A loop tyrosine, set between a glycine and a serine, was the most distinctive residue of the site examined on MTH_191, a putative glutamine amidotransferase from Methanothermobacter thermautotrophicus. The binder was a 119-residue nanobody. All structures were modeled, and every binding effect is a prediction rather than a measurement.

Target sequence: CGIAGVVYKDGKLHSVGADMTRMLHALQHRGPDSAGFAIYGGLGLEENDYLLNIEVKDKPGLLDMVKETVELVSPIGSDEVIPSVENHIIYRCRITLESFSQLKPLIMDIDSIDDVIVLNGSHSFEMIKDVGSVLEIADRYDTWSKKGTHAIGHTRFSTESIVDRYHAHPFQSYIIPDITVVHNGQITNYWKIREPLERKGHIFETNNDTECIVHYVADKLASGYSLEEALEQSVKDMDGPFSYIVGTPQGVGIAKDQLGLRPGVMAENDEVFAVASEEVSLREVMDTSEVEQISPGEVRVYEI

Starting nanobody: EVQLVESGGGLVQPGGSLRLSCAASGFTFSDYIMSWYRQAPGKGRELVAAISTGGNTSYADSVKGRFTISRDNAKNTLYLQMNSLRPEDTAVYYCVAQIWTHSGSSQYWGQGTLVTVSS

Computed backbone of the complex, before any changes:
């Protein structure tokens, strides 16, 4: 698996979709069977609008059922259908909700439809995750044209037979708006982390340890921690070899386990901060001779 | 207009106690994470204690067991009970209200109340 992040410090729109595509492609030898993007800052949605991102099996009448379910809550604004592989389509639609608290219940209602999975709903970022190579996904979703202020991404390598969109990074929590995580490694004590979060009302949709990370971070933010403090505490509480990047509407955070067993490099100049599993990826967005290794136990936060 | 007004600070000897209060207005108090930050002279601001919208509390390691944060949503008031005070607790204490939105977090800060711990 490979992970990458890029942040433009001026808070203006830049070609972060193209940046992330090049960064993930450079890591592709590490994860050729799926890729994922969270691209922040470029959606331009009005205050109460959200983008839903829904995987629908390509069979008669099913998309109409999805639309009917959405329309019980909100008129559908702009929408699109993106053909995908394995006899599925990706349906994307803009909706308007009275409050953020309506988002997760709607997602759960849509998820209750057989052969339909909501990949995410969001306001400040666009999630793109699918099976295939980075370049196939980039062409399918036109990631090259996506603009924003910052982005995080993941590419997965697997020798196992199961590859699907549901288990692709990024993962998202809905306790705090628009928080995403991409991860490389393993959280070996995830059961100890997960059980208290479930008691507090976090809803886990997978048994993936990366989902545990996003819920943990969101829980700390909801408890008054700064992002930096949340990440620092995660390094103390979580066991195993890991590196992860968290995306928020204001920037990114990076954490590495105390033993520093997973690869990671970063660099920064006056305009941009970048992080990646490998230097070749980082160099796609920054021409620098000054590349830092991410130190064991290190936490970094870059907010615009 | 959001307003946070701290009170209860003062001079106290080591080992003593103080109770800080923060009166809040201009927002729906129960929707916000409430916290106390402090800033010693020449130092950065640090989180001392926080209480979530659901009443869950958290504390900096340096104050665990000595300080207790609480909130009264009916009175729109946040409290910090400080026991076993030490000279290192000398700082301006700020009441902070925080909410997370899809644009990130928003914070509102009070004016602060000075706590001085000295013999």

Residues were numbered sequentially along each chain, not by an antibody scheme, making that tyrosine target Y225.

For the binder carrying S58Y in CDR2, the predicted association with the target was disfavored relative to the starting design. Neither nanobody could be placed reliably on the target, so no contact explained why the aromatic ring fared worse than serine.

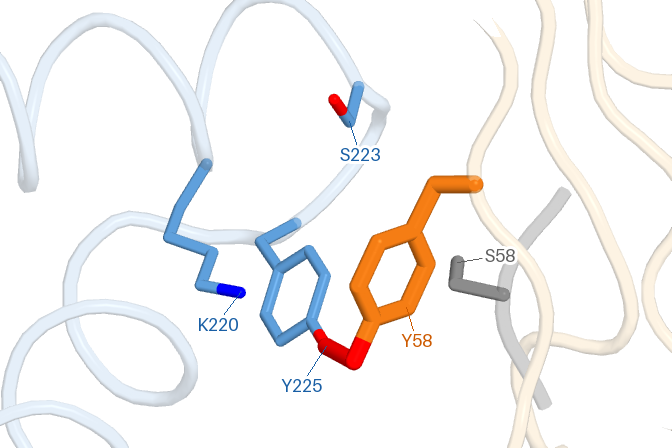
Binder S58Y near target K220, S223 and Y225, with the old side chain in gray, the new one in orange and target residues in blue. Each close-up shows one of several predicted models, with close polar atoms joined by dashes; the text follows the consensus of the predictions, so the two can differ.

When the starting binder took on I33M in CDR1, the result was a predicted loss of binding. Its position on the target remained uncertain, leaving the cost of the longer, more flexible side chain unexplained.

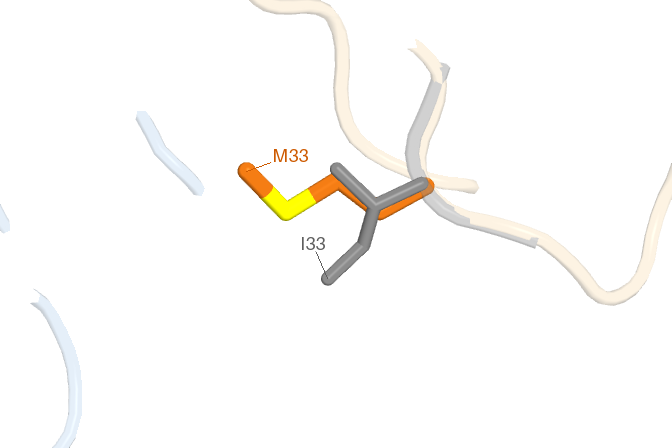
Binder I33M, with the old binder laid onto the new pose and no target residue close enough to draw.

With I33T and the CDR3 mutation H102S, the binder was predicted to hold the target less firmly than the starting design. No dependable binding mode emerged, and the two effects could not be separated. The starting sequence remained the best design so far.

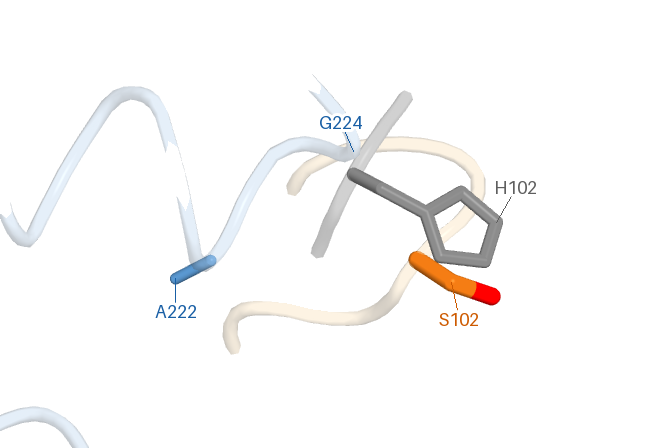
Binder H102S with target A222 and G224, the old binder overlaid on the new pose.

With I33V and S58D, predicted binding improved over the starting design, and the nanobody took up a well-defined position. Binder V33 rested against target S223, while binder D58 formed a salt bridge with target K220 and both hydrogen-bonded to and packed against Y225. A carboxylate suits a lysine amine and a tyrosine hydroxyl, so it plausibly anchored CDR2, although the smaller valine may also have helped. Both mutations were carried forward.

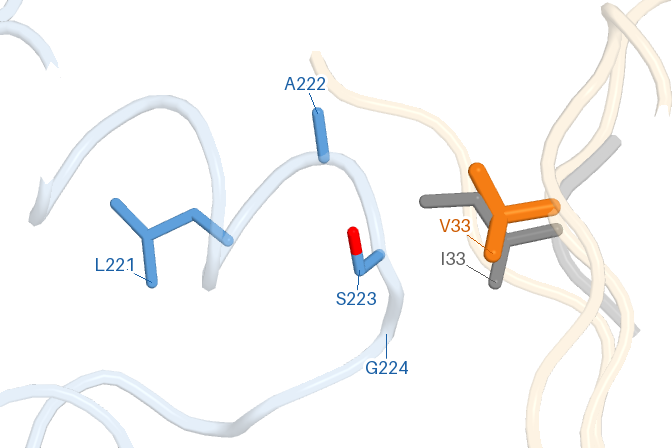
Binder I33V beside target L221, A222, S223 and G224.

For the mutant carrying S52K and D58S, both in CDR2, the computed association was strongly disfavored relative to the best design so far. Binder S52 had only grazed target A222, whereas D58 had engaged K220 and Y225; the mutant had no clear placement. Losing the salt bridge was one likely cause, and adding a long, positive side chain was another.

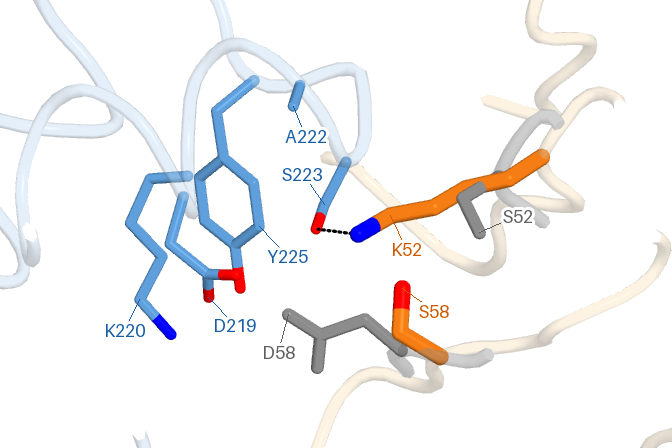
Binder D58S and S52K with target D219, K220, A222, S223 and Y225.

Introducing V33T and D58S into the best design so far resulted in a large predicted loss of binding. Threonine kept the branched shape of the valine that had met target S223 but made it more polar, and serine could not supply a charge to pair with target K220. The complex was too uncertain to reveal any replacement contacts.

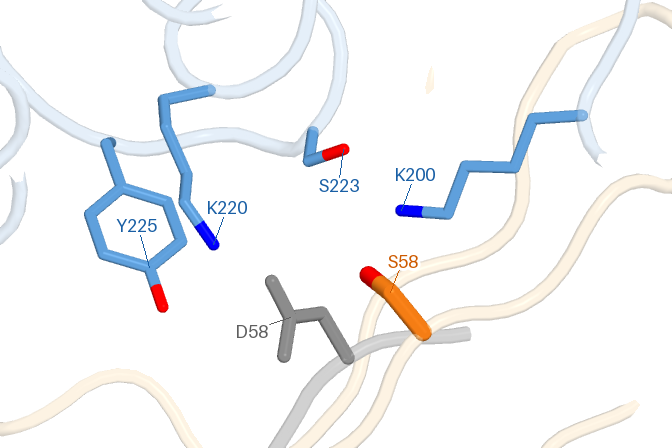
Binder D58S with target K200, K220, S223 and Y225.

With V33E and D58S, the binder was expected to hold the target far less firmly than the best design so far. The contacts with target S223, K220 and Y225 gave way to an ill-defined arrangement. A carboxylate at binder position 33 apparently could not stand in for the one removed from position 58, and V33 and D58 were retained.

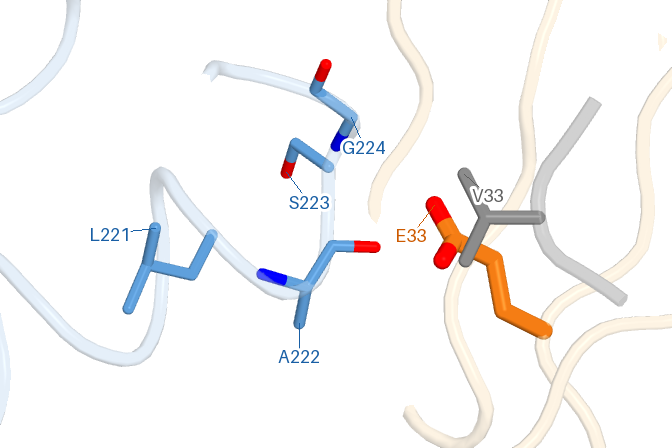
Binder V33E with target L221, A222, S223 and G224.

With Q98R in CDR3, modeled binding improved on the best design so far. The glutamine had only brushed target L221, G224 and Y225, whereas arginine hydrogen-bonded to the G224 backbone and lay against S226. Its greater reach probably brought a hydrogen-bond donor up to the backbone carbonyl. Elsewhere, binder V33 gained packing with target G224, and framework Y37 lost its hydrogen bond to the G224 backbone while gaining contact with target E229. Q98R was carried forward.

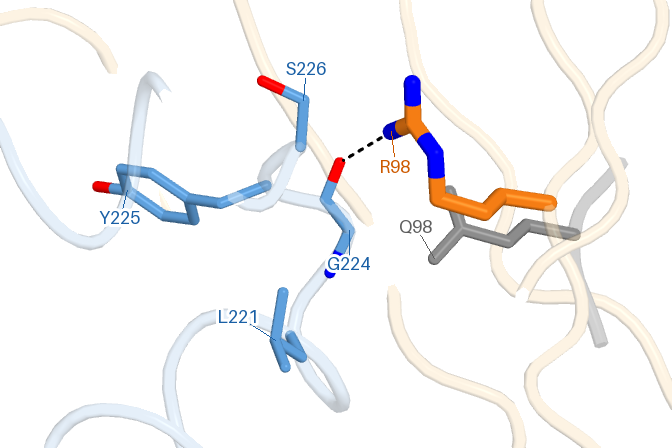
Binder Q98R beside target L221, G224, Y225 and S226.

For the binder carrying the CDR2 mutation A50N together with R98A, the predicted association was disfavored relative to the best design so far. Binder A50 had made marginal contact with target S223 and G224; asparagine packed against both and Y225, and hydrogen-bonded to the S223 backbone. Binder A98, however, kept no persistent target contact. The asparagine's new interactions seemingly failed to offset the loss of the arginine, or carried a cost of their own.

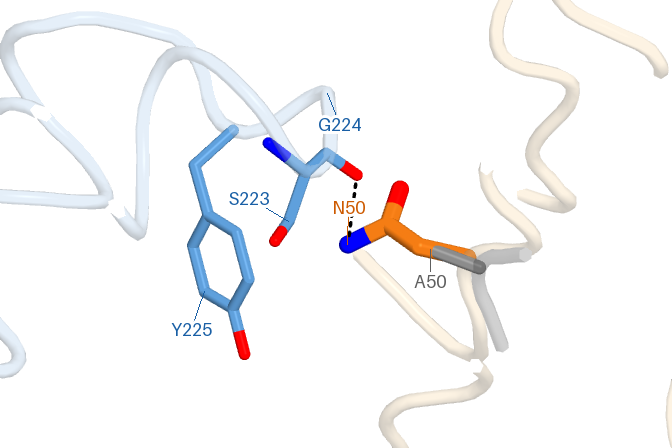
Binder A50N beside target S223, G224 and Y225.

When the best design so far took on W100I and S103L in CDR3, the computed result was a loss of binding. Binder W100 had spanned target I176, I179, L221 and T248, of which isoleucine reached only I176. Binder L103 lay against target E47 and H123, whereas serine had skimmed P249 and Q250. The salt bridge from binder D58 to target K220 and the backbone hydrogen bond from binder S105 to target Q250 also disappeared. The largely hydrophobic patch may need a broad ring to cover it, though neither mutation was tested alone.

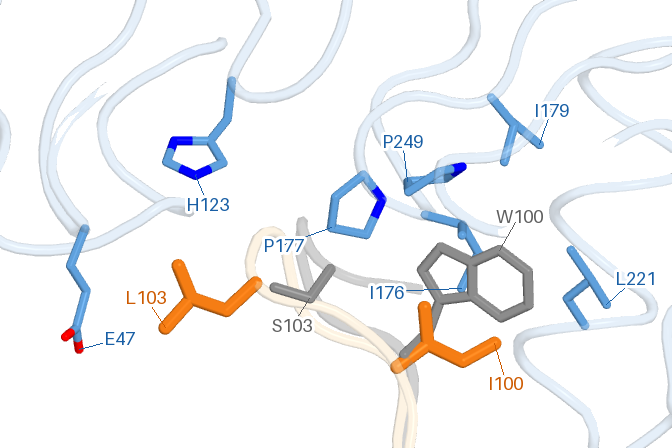
Binder W100I and S103L with target E47, H123, I176, P177, I179, L221 and P249.

With D58I, the binder was predicted to hold the target much less firmly than the best design so far, and its orientation became uncertain. Isoleucine could offer neither a charge to target K220 nor a side-chain hydrogen bond to Y225. This mutant isolated position 58, supporting the inference that the aspartate's polar contacts anchored the interface.

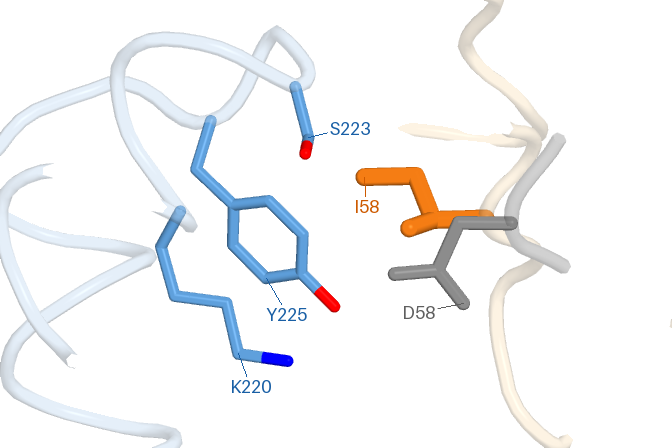
Binder D58I with target K220, S223 and Y225.

With A50G and the CDR3 mutation S105Y, predicted binding improved over the best design so far. Binder Y105 preserved the backbone hydrogen bond to target Q250 and traded the serine's side-chain hydrogen bond for packing against that residue, while binder G50 made only glancing contact with target S223. Binder H102 gained a backbone hydrogen bond to target S124, although V33 lost its packing with target G224, and W100 with T248. The ring's broader surface or the room left by glycine could each have contributed. Both mutations were kept.

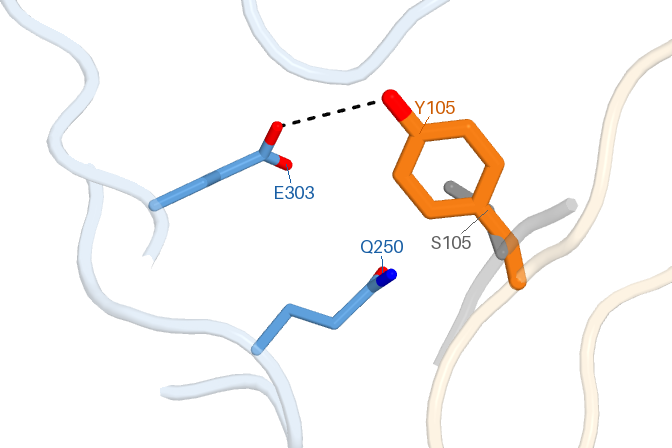
Binder S105Y beside target Q250 and E303.

For the mutant carrying S52F and D58L, the modeled association was strongly disfavored relative to the best design so far. Phenylalanine added bulk where serine had scarcely reached target A222, leucine removed the charged partner of target K220, and no trustworthy placement remained. The outcome resembled that of D58I, so the phenylalanine's share was unknown.

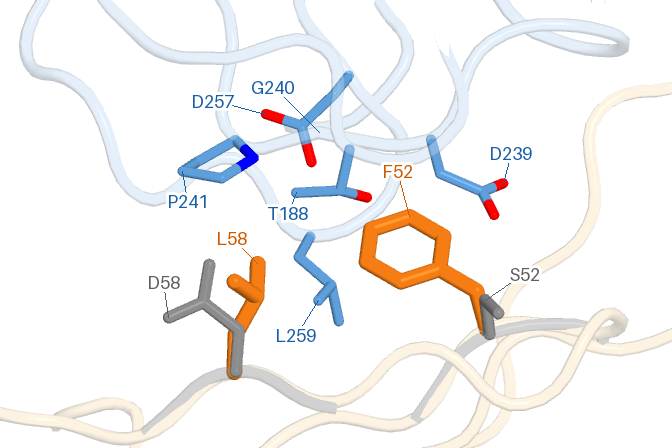
Binder D58L and S52F with target T188, D239, G240, P241, D257 and L259, the old binder overlaid on the new pose.

Introducing G50N into the best design so far resulted in a large predicted loss of binding. Glycine had sat lightly against target S223, and the mutant could not be positioned with confidence. Crowding was a possible cause, but asparagine had fitted here alongside binder A98 and S105, so any clash presumably depended on the surrounding residues. G50 was retained.

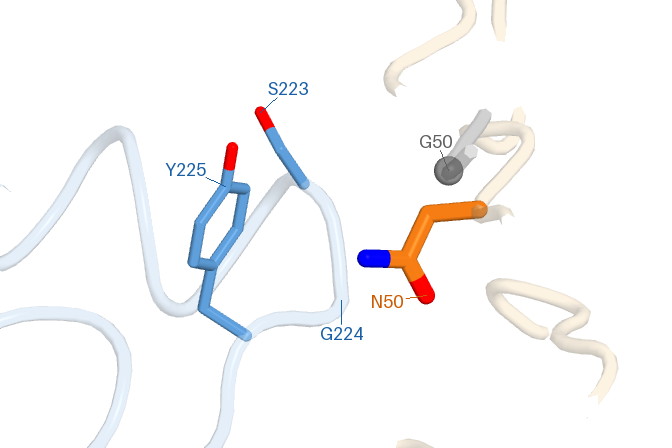
Binder G50N with target S223, G224 and Y225.

The best design overall combined I33V, A50G, S58D, Q98R and S105Y. Its interface was modeled with confidence, and its predicted binding was far better than that of the starting nanobody.

Final sequence: EVQLVESGGGLVQPGGSLRLSCAASGFTFSDYVMSWYRQAPGKGRELVAGISTGGNTDYADSVKGRFTISRDNAKNTLYLQMNSLRPEDTAVYYCVARIWTHSGYSQYWGQGTLVTVSS

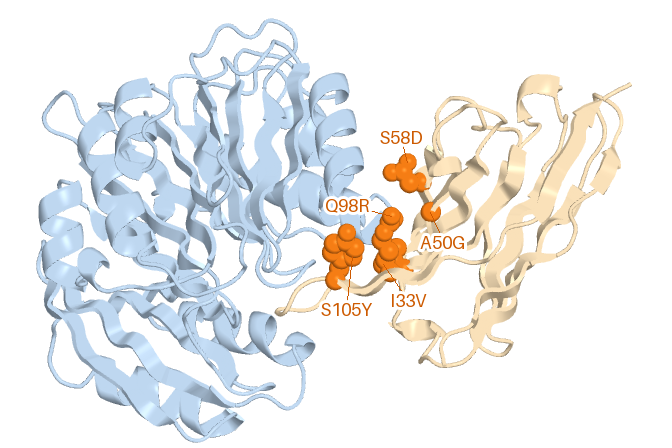
The whole final complex, with the target in pale blue, the binder in pale orange and side chains that differ from the start as orange spheres.

Taken together, the predictions favored a binder that surrounded target Y225 and its neighbors. The clearest preferences were for aspartate at binder position 58, pairing with target K220 and Y225, and arginine at 98, reaching the target G224 backbone. Support for a compact valine at 33, glycine at 50, tryptophan at 100 over target I176 and L221, and tyrosine at 105 against target Q250 came mainly from paired mutations. Binder H102 engaged target E47, Y50, H123 and S124, while framework Y37 and L47, which were never varied, met target E229 and Y225, respectively. The predictions disfavored serine or hydrophobic side chains at binder position 58, asparagine at 50, and combinations that shortened R98 or W100, even when they added contacts elsewhere.